The target was a cullin neddylation domain-containing protein from Digenea, and the sequence used may represent a single domain of it. The binding site was a mostly helical surface with adjoining loops, where nonpolar side chains lay among charged ones.

Target sequence: MPLTPENQVQSITVKESEPERQETRARADENRRYVIEATIVRVMKARKTLGHGQLVVEVIEQLKSRFVPTPVMIKQRIESLIEREFLARMEDDRRVYRYLA

Starting binder, a 63-residue minibinder: SDIEEEKERVVERLLRLFIESLPLFVREFEDEEDPEERRAAILEFVRAFISLIRRRLREVDNQ

Structure prediction before any mutation:
């Protein structure tokens, strides 16, 4: 096999391996989670107290130009922020959140 | 007028967003066993969306 430049072998097909595709998806998913969390915090910091439905609508509306988050994704990020004590559920209505700082 | 045309575009855009989002929001509550809590959550989402539309229309009026 004459060693023409390695470019000739690469010109057949250059594509990501399966592990590289998984790493690319994982980074994109992590970035989406980060953006959703940042948006939730921004909204809650401004509003202080907000119901679940209102929070979901505002997050979807603010992010629609980048990607459309699903309500499940938003709920999962809300739960993560509660676990990390950035938000708390109100005792008298667990569908209402308050911003903790 | 240009203002009224802009308002029509805003309403159309937000209604499309609502149509895409409502079934996903309803699915979030499939496991809620209390039907009154499920209805209350869905009504809150609908009211929140109406409030969003009203707020965006006020912003167009104030431009």
């Amino acid at each position: 096999m004459p060693l023409t430049p390695e470019n000739q072998v690469q010109s057949i097909t250059v594509k990501e391996s399966e592990p590289e595709r998984q790493e690319t998806r994982a980074r994109a998913d992590e970035n989406r989670r980060y953006v959703i969390e940042a948006t939730i915090v921004r909204v809650m910091k401004a509003r202080k107290t907000l119901g679940h439905g209102q929070l979901v609508v505002e997050v979807i509306e603010q992010l629609k130009s980048r990607f459309v988050p699903t309500p499940v994704m938003i709920k999962q990020r809300i739960e993560s922020l509660i676990e990390r004590e950035f938000l708390a559920r109100m005792e008298d209505d667990r569908r209402v959140y308050r911003y903790l700082a | 007028s240009d203002i009224e045309e802009e308002k029509e575009r805003v309403v159309e855009r937000l209604l499309r967003l609502f149509i895409e989002s409502l079934p996903l929001f309803v699915r979030e509550f499939e496991d809620e066993e209390d039907p009154e809590e499920r209805r209350a959550a869905i009504l809150e989402f609908v009211r929140a969306f109406i409030s969003l539309i009203r707020r965006r229309l006020r912003e167009v009026d104030n431009q």

The site included target Val56, Val57 and Ile60, the stretch from Val68 to Pro71, and charged residues such as Glu61, Lys64 and Arg95. The binder met it with two helices. All structures and binding outcomes here came from computational prediction, and none was measured experimentally. Each design made one edit to the baseline, the best binder up to that point.

## Design 1: Glu44Lys

Glu44Lys, in the binder's second helix, lowered predicted affinity. Glu44 had rested against target Gly53 and formed a salt bridge with target Arg95. The variant could not be placed reliably, so its contacts were unknown, but a positive charge beside Arg95 plausibly turned attraction into repulsion. The edit was discarded.

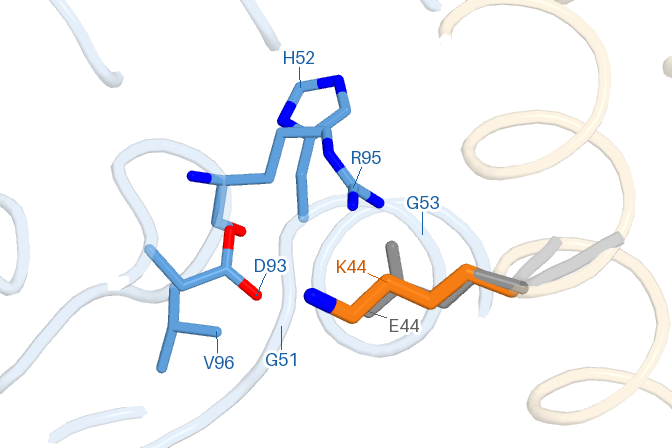
Glu44Lys laid onto the earlier pose near target Gly53 and Arg95, with the old side chain gray, the new one orange and target residues blue. In every panel, a dashed line is a polar contact in that particular model; the discussion ignores those that don't recur across predictions.

## Design 2: Glu37Val

With Glu37Val, also in the second helix, predicted affinity was essentially unchanged. Binder Glu37 had paired with target Arg95, whereas valine made no consistent contact with the target. That salt bridge apparently contributed little, perhaps because Glu44 also engaged the arginine. The baseline stayed the same.

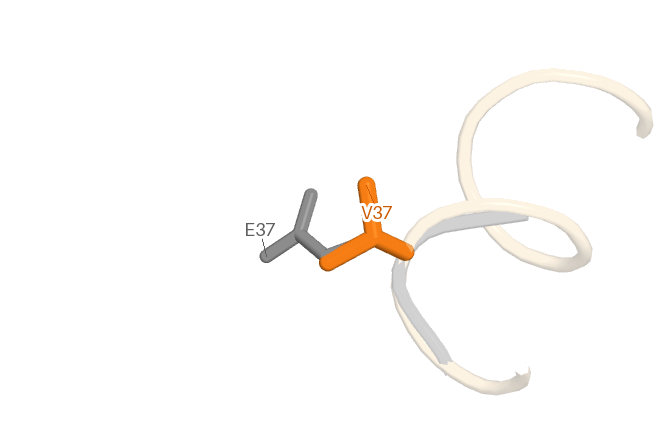
Glu37Val, with the old binder laid onto the new pose and no target residue near enough to draw.

## Design 3: Glu28Ala

The first-helix edit Glu28Ala was predicted to weaken binding. Binder Glu28 had lain against target Lys75, and the variant yielded no dependable model of the complex. Alanine was probably too short to maintain that contact, and it offered no polar group. Glu28 was retained.

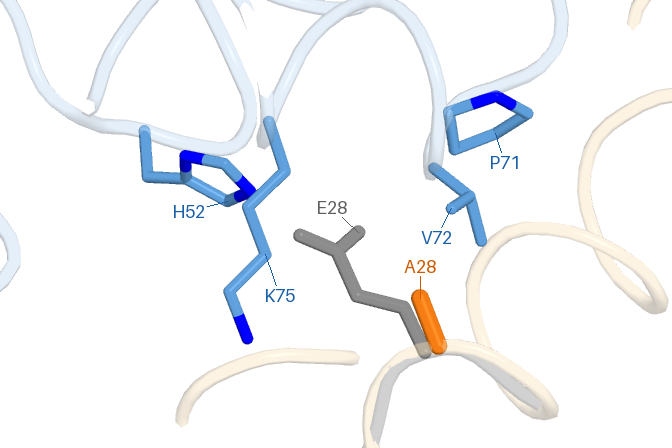
Glu28Ala laid onto the earlier pose, beside target His52, Pro71 and Lys75.

## Design 4: Arg13Glu

Arg13Glu, in the first helix, greatly increased predicted affinity. Binder Arg13 had pressed against target Lys64, placing like charges together. Glutamate kept the contact with the opposite charge, so relief of repulsion was the likely cause. Elsewhere, binder Glu44 gained a hydrogen bond to the backbone of target Gly53, and binder Leu17 lost contact with target Ile60. This design became the baseline.

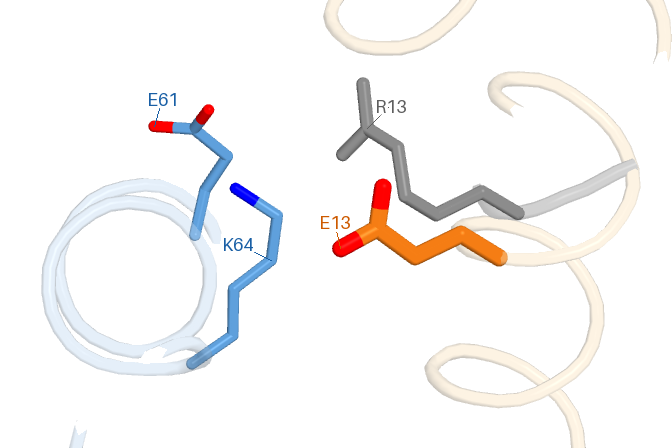
Arg13Glu beside target Glu61 and Lys64.

## Design 5: Val46Ile

Val46Ile ranked about level with the baseline. Neither side chain at this second-helix position made a persistent contact with the target, so the extra methylene group presumably had little effect on the interface. The edit was not carried forward.

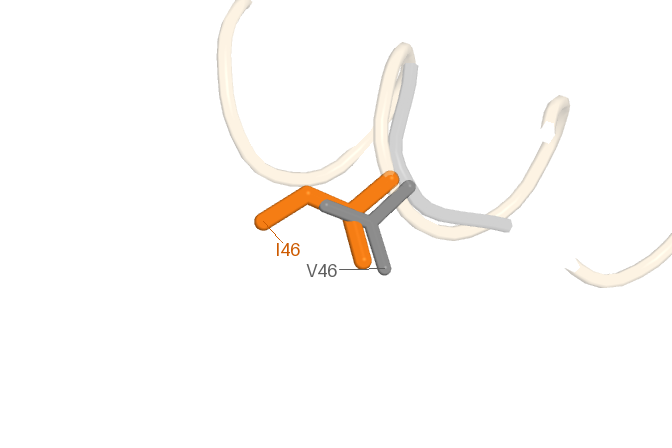
Val46Ile, with no target residue close enough to be shown.

## Design 6: Ala41Gln

Predicted affinity hardly moved with Ala41Gln. In the binder's second helix, Ala41 had only grazed target Arg95, while the longer glutamine lay against it. Added contact with a flexible, charged side chain seemed to bring no net benefit, and alanine was kept.

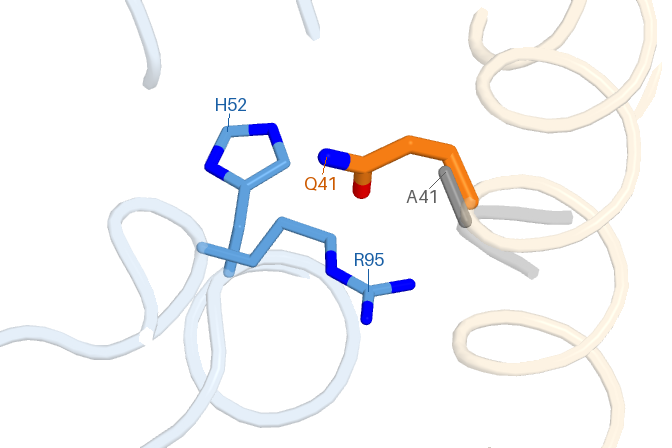
Ala41Gln near target His52 and Arg95.

## Design 7: Glu44Asn

For Glu44Asn, predicted affinity was much lower. Binder Glu44 had contacted target Gly51 and Gly53, accepted a hydrogen bond from the Gly53 backbone and paired with Arg95. The shorter, neutral asparagine only brushed Gly53 and Gln54, although binder Leu17 regained target Ile60. Together with the lysine result, this suggested that the position needed glutamate's combination of reach and an acceptor group with negative charge. The edit was dropped.

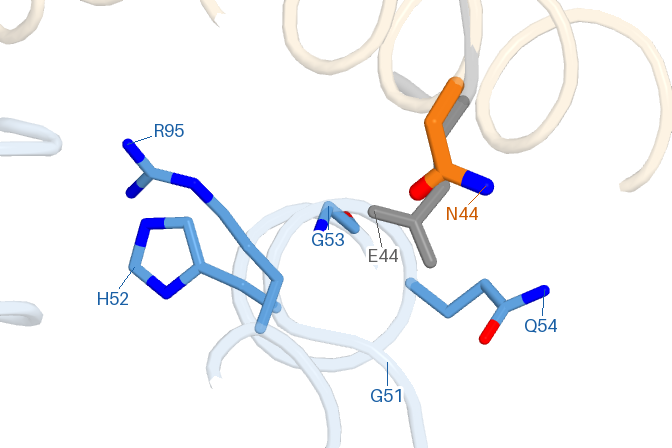
Glu44Asn among target Gly51, Gly53, Gln54 and Arg95.

## Design 8: Phe45Asn

Phe45Asn, in the second helix, ranked far below the baseline. The binder's phenyl ring had covered target Gly53, Val56 and Val57, whereas asparagine scarcely reached Val57. The first helix also changed partners: binder Leu17 exchanged target Val68 for Ile60 and Glu61, and binder Phe25 exchanged His52 and Gly53 for Ile60. A small polar residue probably could neither cover this nonpolar patch nor hold the neighboring contacts in place. Phe45 stayed.

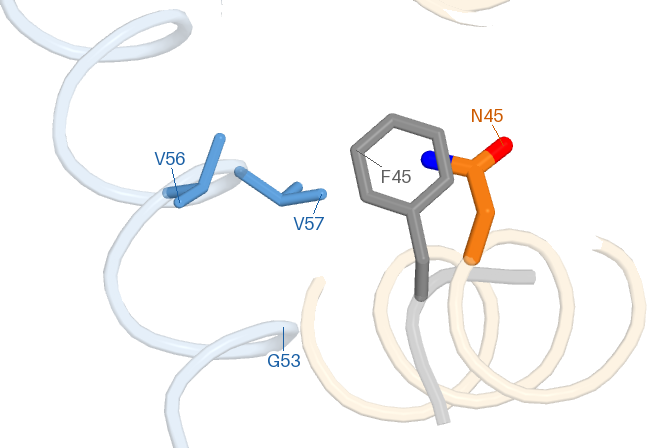
Phe45Asn facing target Gly53, Val56 and Val57.

## Design 9: Glu28His

Glu28His sharply decreased predicted affinity. In this baseline, binder Glu28 hydrogen-bonded to target His52 and lay against Lys75. The variant's placement was too uncertain to assign contacts. A rigid imidazole ring may have been unable to reproduce the reach and hydrogen-bond geometry of a flexible side chain. The baseline was unchanged.

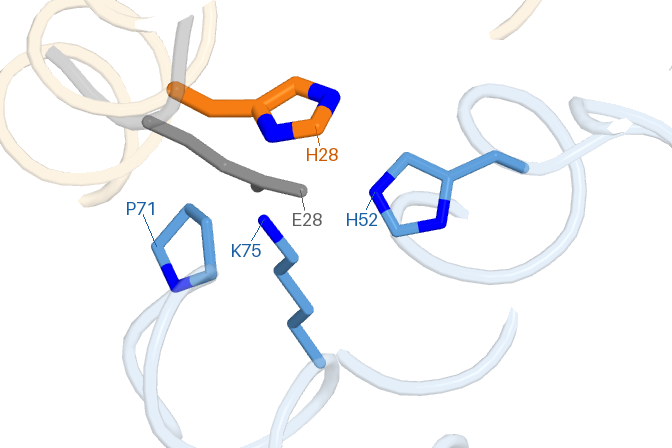
Glu28His laid onto the earlier pose, near target His52, Pro71 and Lys75.

## Design 10: Leu24Met

The first-helix edit Leu24Met was predicted to weaken binding substantially. Both side chains sat against target Thr70 and Pro71, and binder Leu17 gained contact with target Ile60, so the contacts did not explain the loss. Branched leucine may simply have fitted this surface better than the more flexible methionine. Leucine was retained.

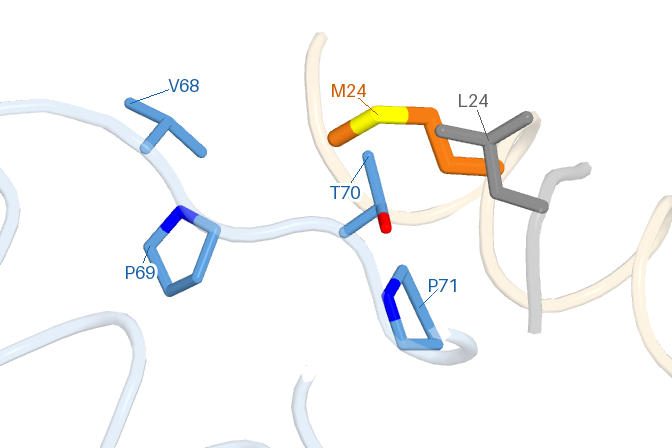
Leu24Met against the target segment from Val68 to Pro71.

## Design 11: Leu17Tyr

Predicted affinity fell steeply with Leu17Tyr. From the binder's first helix, Leu17 had nestled against target Lys64 and Val68. No trustworthy arrangement emerged for the variant. One possible reading was that tyrosine's rigid ring and hydroxyl group were too bulky for a space suited to an aliphatic side chain. The edit was not adopted.

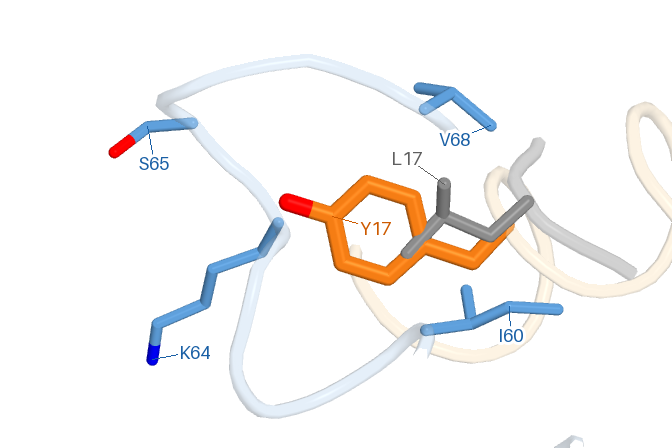
Leu17Tyr laid against target Ile60, Lys64, Ser65 and Val68.

## Design 12: Ala48Glu

Ala48Glu, in the second helix, ranked much lower than the baseline. Binder Ala48 had fitted against target Gln54 and Val57, while glutamate contacted Gly53 and Gln54 instead. Binder Phe29 lost target His52, and binder Glu44 lost both its Gly51 contact and its hydrogen bond to the Gly53 backbone. The larger, charged residue probably disturbed a close approach between the helices. Alanine remained.

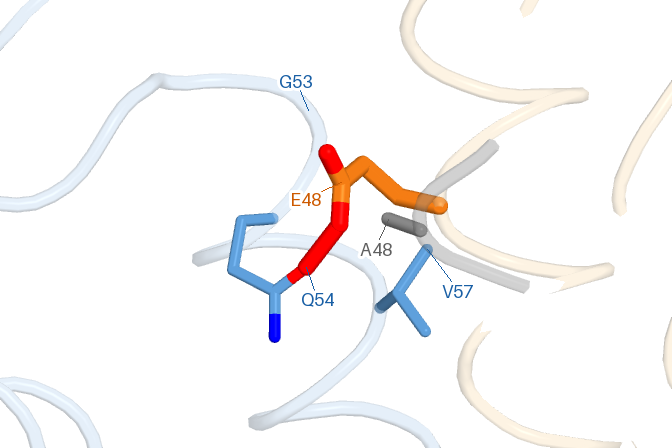
Ala48Glu beside target Gly53, Gln54 and Val57.

## Design 13: Leu52Ile

Leu52Ile caused a large decrease in predicted affinity. Leucine, in the binder's second helix, had contacted target Val57 and Glu61. Isoleucine kept both and added Glu58, so lost contacts could not account for the result. Branching next to the backbone may have suited the helix or the local packing less well. The edit was discarded.

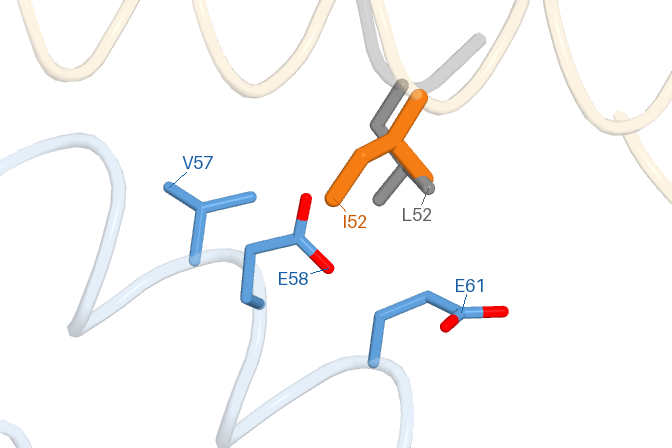
Leu52Ile facing target Val57, Glu58 and Glu61.

## Design 14: Leu24Tyr

With Leu24Tyr, predicted affinity was far lower. Binder Leu24 had rested on target Thr70 and Pro71, and the tyrosine variant gave no reliable binding mode. Because methionine had also ranked much lower, size alone was an unlikely explanation, and the surface appeared to prefer leucine's compact, branched shape. Leu24 was again kept.

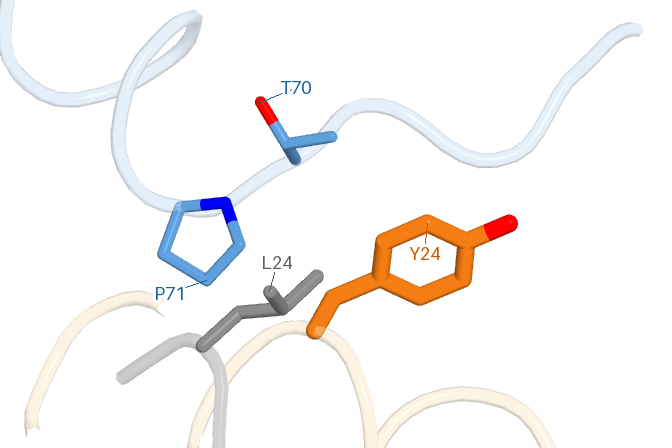
Leu24Tyr beside target Thr70 and Pro71.

## Design 15: Ser21Gln

Ser21Gln, in the first helix, was predicted to strengthen binding. Binder Ser21 had made only marginal contact with target Ile60 and Pro71. Glutamine reached far enough to lie against Ile60 and hydrogen-bond to the backbone of Pro69. Proline has no backbone NH, so the glutamine amide presumably donated to its carbonyl. Filling the gap while satisfying a loop carbonyl was the likely source of the gain. This design became the baseline, carrying Arg13Glu with it.

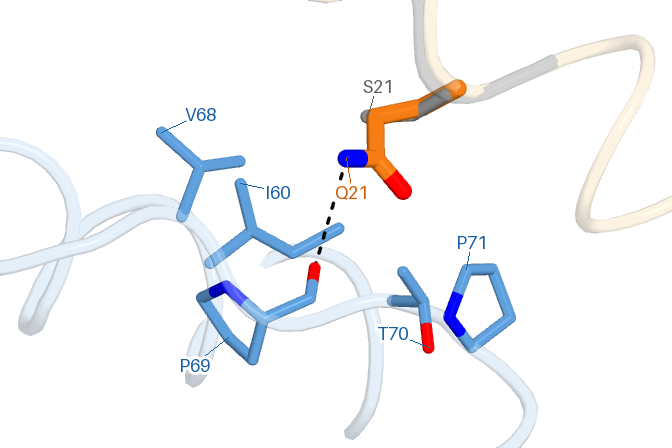
Ser21Gln near target Ile60 and the segment from Val68 to Pro71.

## Design 16: Ala41Gln

Ala41Gln, now made alongside Gln21, left predicted affinity about the same. Glutamine again turned a glancing contact with target Arg95 into a fuller one, but this time binder Glu37 and Glu44 both lost their salt bridges to that arginine. The changes may have offset each other, or the salt bridges may have mattered less than Glu44's contacts around Gly53. The edit was not kept.

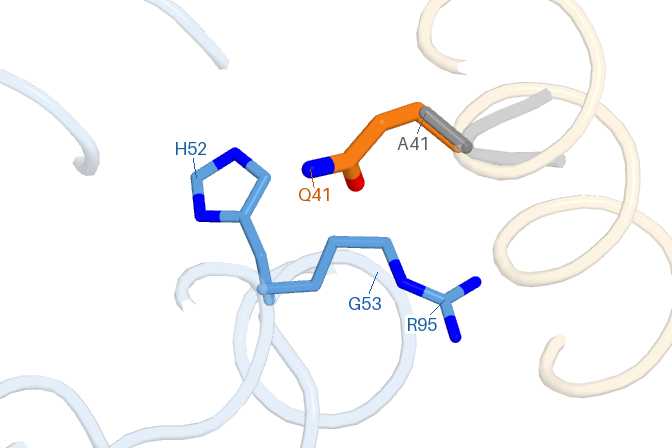
Ala41Gln near target His52, Gly53 and Arg95.

## Design 17: Glu28Gln

Glu28Gln ranked roughly equal to the baseline. Binder Glu28 had hydrogen-bonded to target His52 and contacted both His52 and Lys75. Glutamine kept the Lys75 contact but turned to Pro71, lying against it and hydrogen-bonding to its backbone. Set beside the losses with alanine and histidine on earlier baselines, this suggested that a long, flexible polar side chain mattered more than negative charge. Glu28 was retained.

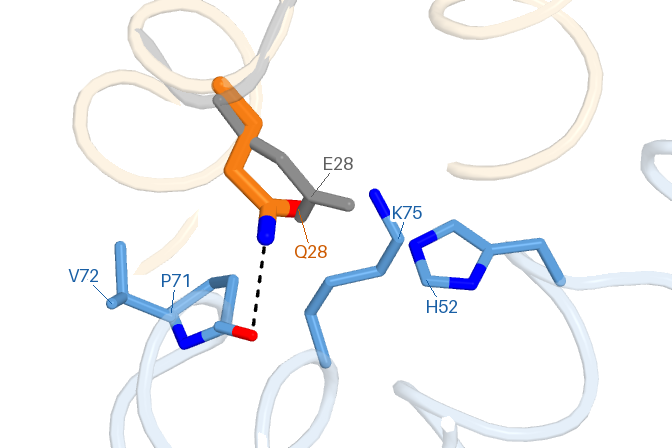
Glu28Gln among target His52, Pro71, Val72 and Lys75.

## The final design

The best binder overall was Design 15, Arg13Glu/Ser21Gln. It ranked far higher than the starting binder, and its interface was predicted with confidence. In that model, binder Glu13 also formed a salt bridge with target Lys64.

Final sequence: SDIEEEKERVVEELLRLFIEQLPLFVREFEDEEDPEERRAAILEFVRAFISLIRRRLREVDNQ

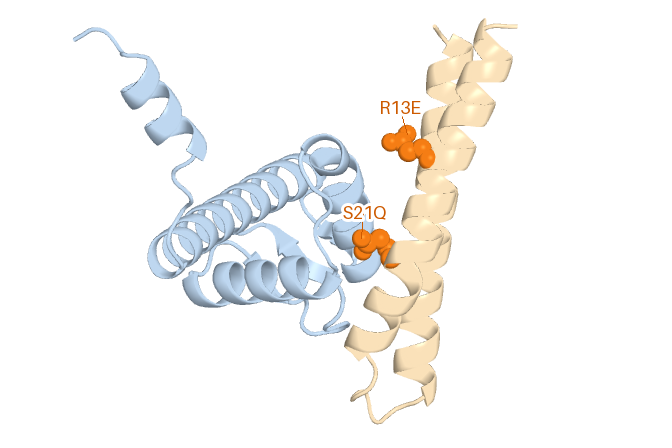
The final complex, with the target pale blue, the binder pale orange and the side chains that differ from the start as orange spheres.

## What the predictions favored

On the binder's first helix, the predictions favored glutamate at position 13, opposite target Lys64, and glutamine at 21, reaching Ile60 and the Pro69 backbone. Leucine was preferred at 17, against Lys64 and Val68, and at 24, against Thr70 and Pro71. Position 28 accepted glutamate or glutamine near Lys75.

On the second helix, they favored glutamate at 44, by target Gly53 and Arg95, and a large nonpolar residue, phenylalanine, at 45 over Val56 and Val57. Small alanine suited position 48, and leucine suited 52. The edits tried at 37, 41 and 46 made little difference. Binder Phe25, Phe29, Phe49, Arg55 and Arg56 also contacted the target, but were never varied, so their preferences remained unknown.

The predictions argued against positive charge facing target Lys64 or Arg95, short polar residues at binder positions 44 and 45, alanine or histidine at 28, tyrosine at 17 or 24, and a larger, charged residue at 48. Even methionine at 24 and isoleucine at 52 ranked far lower, suggesting that this target favored specific side-chain shapes as well as nonpolar character.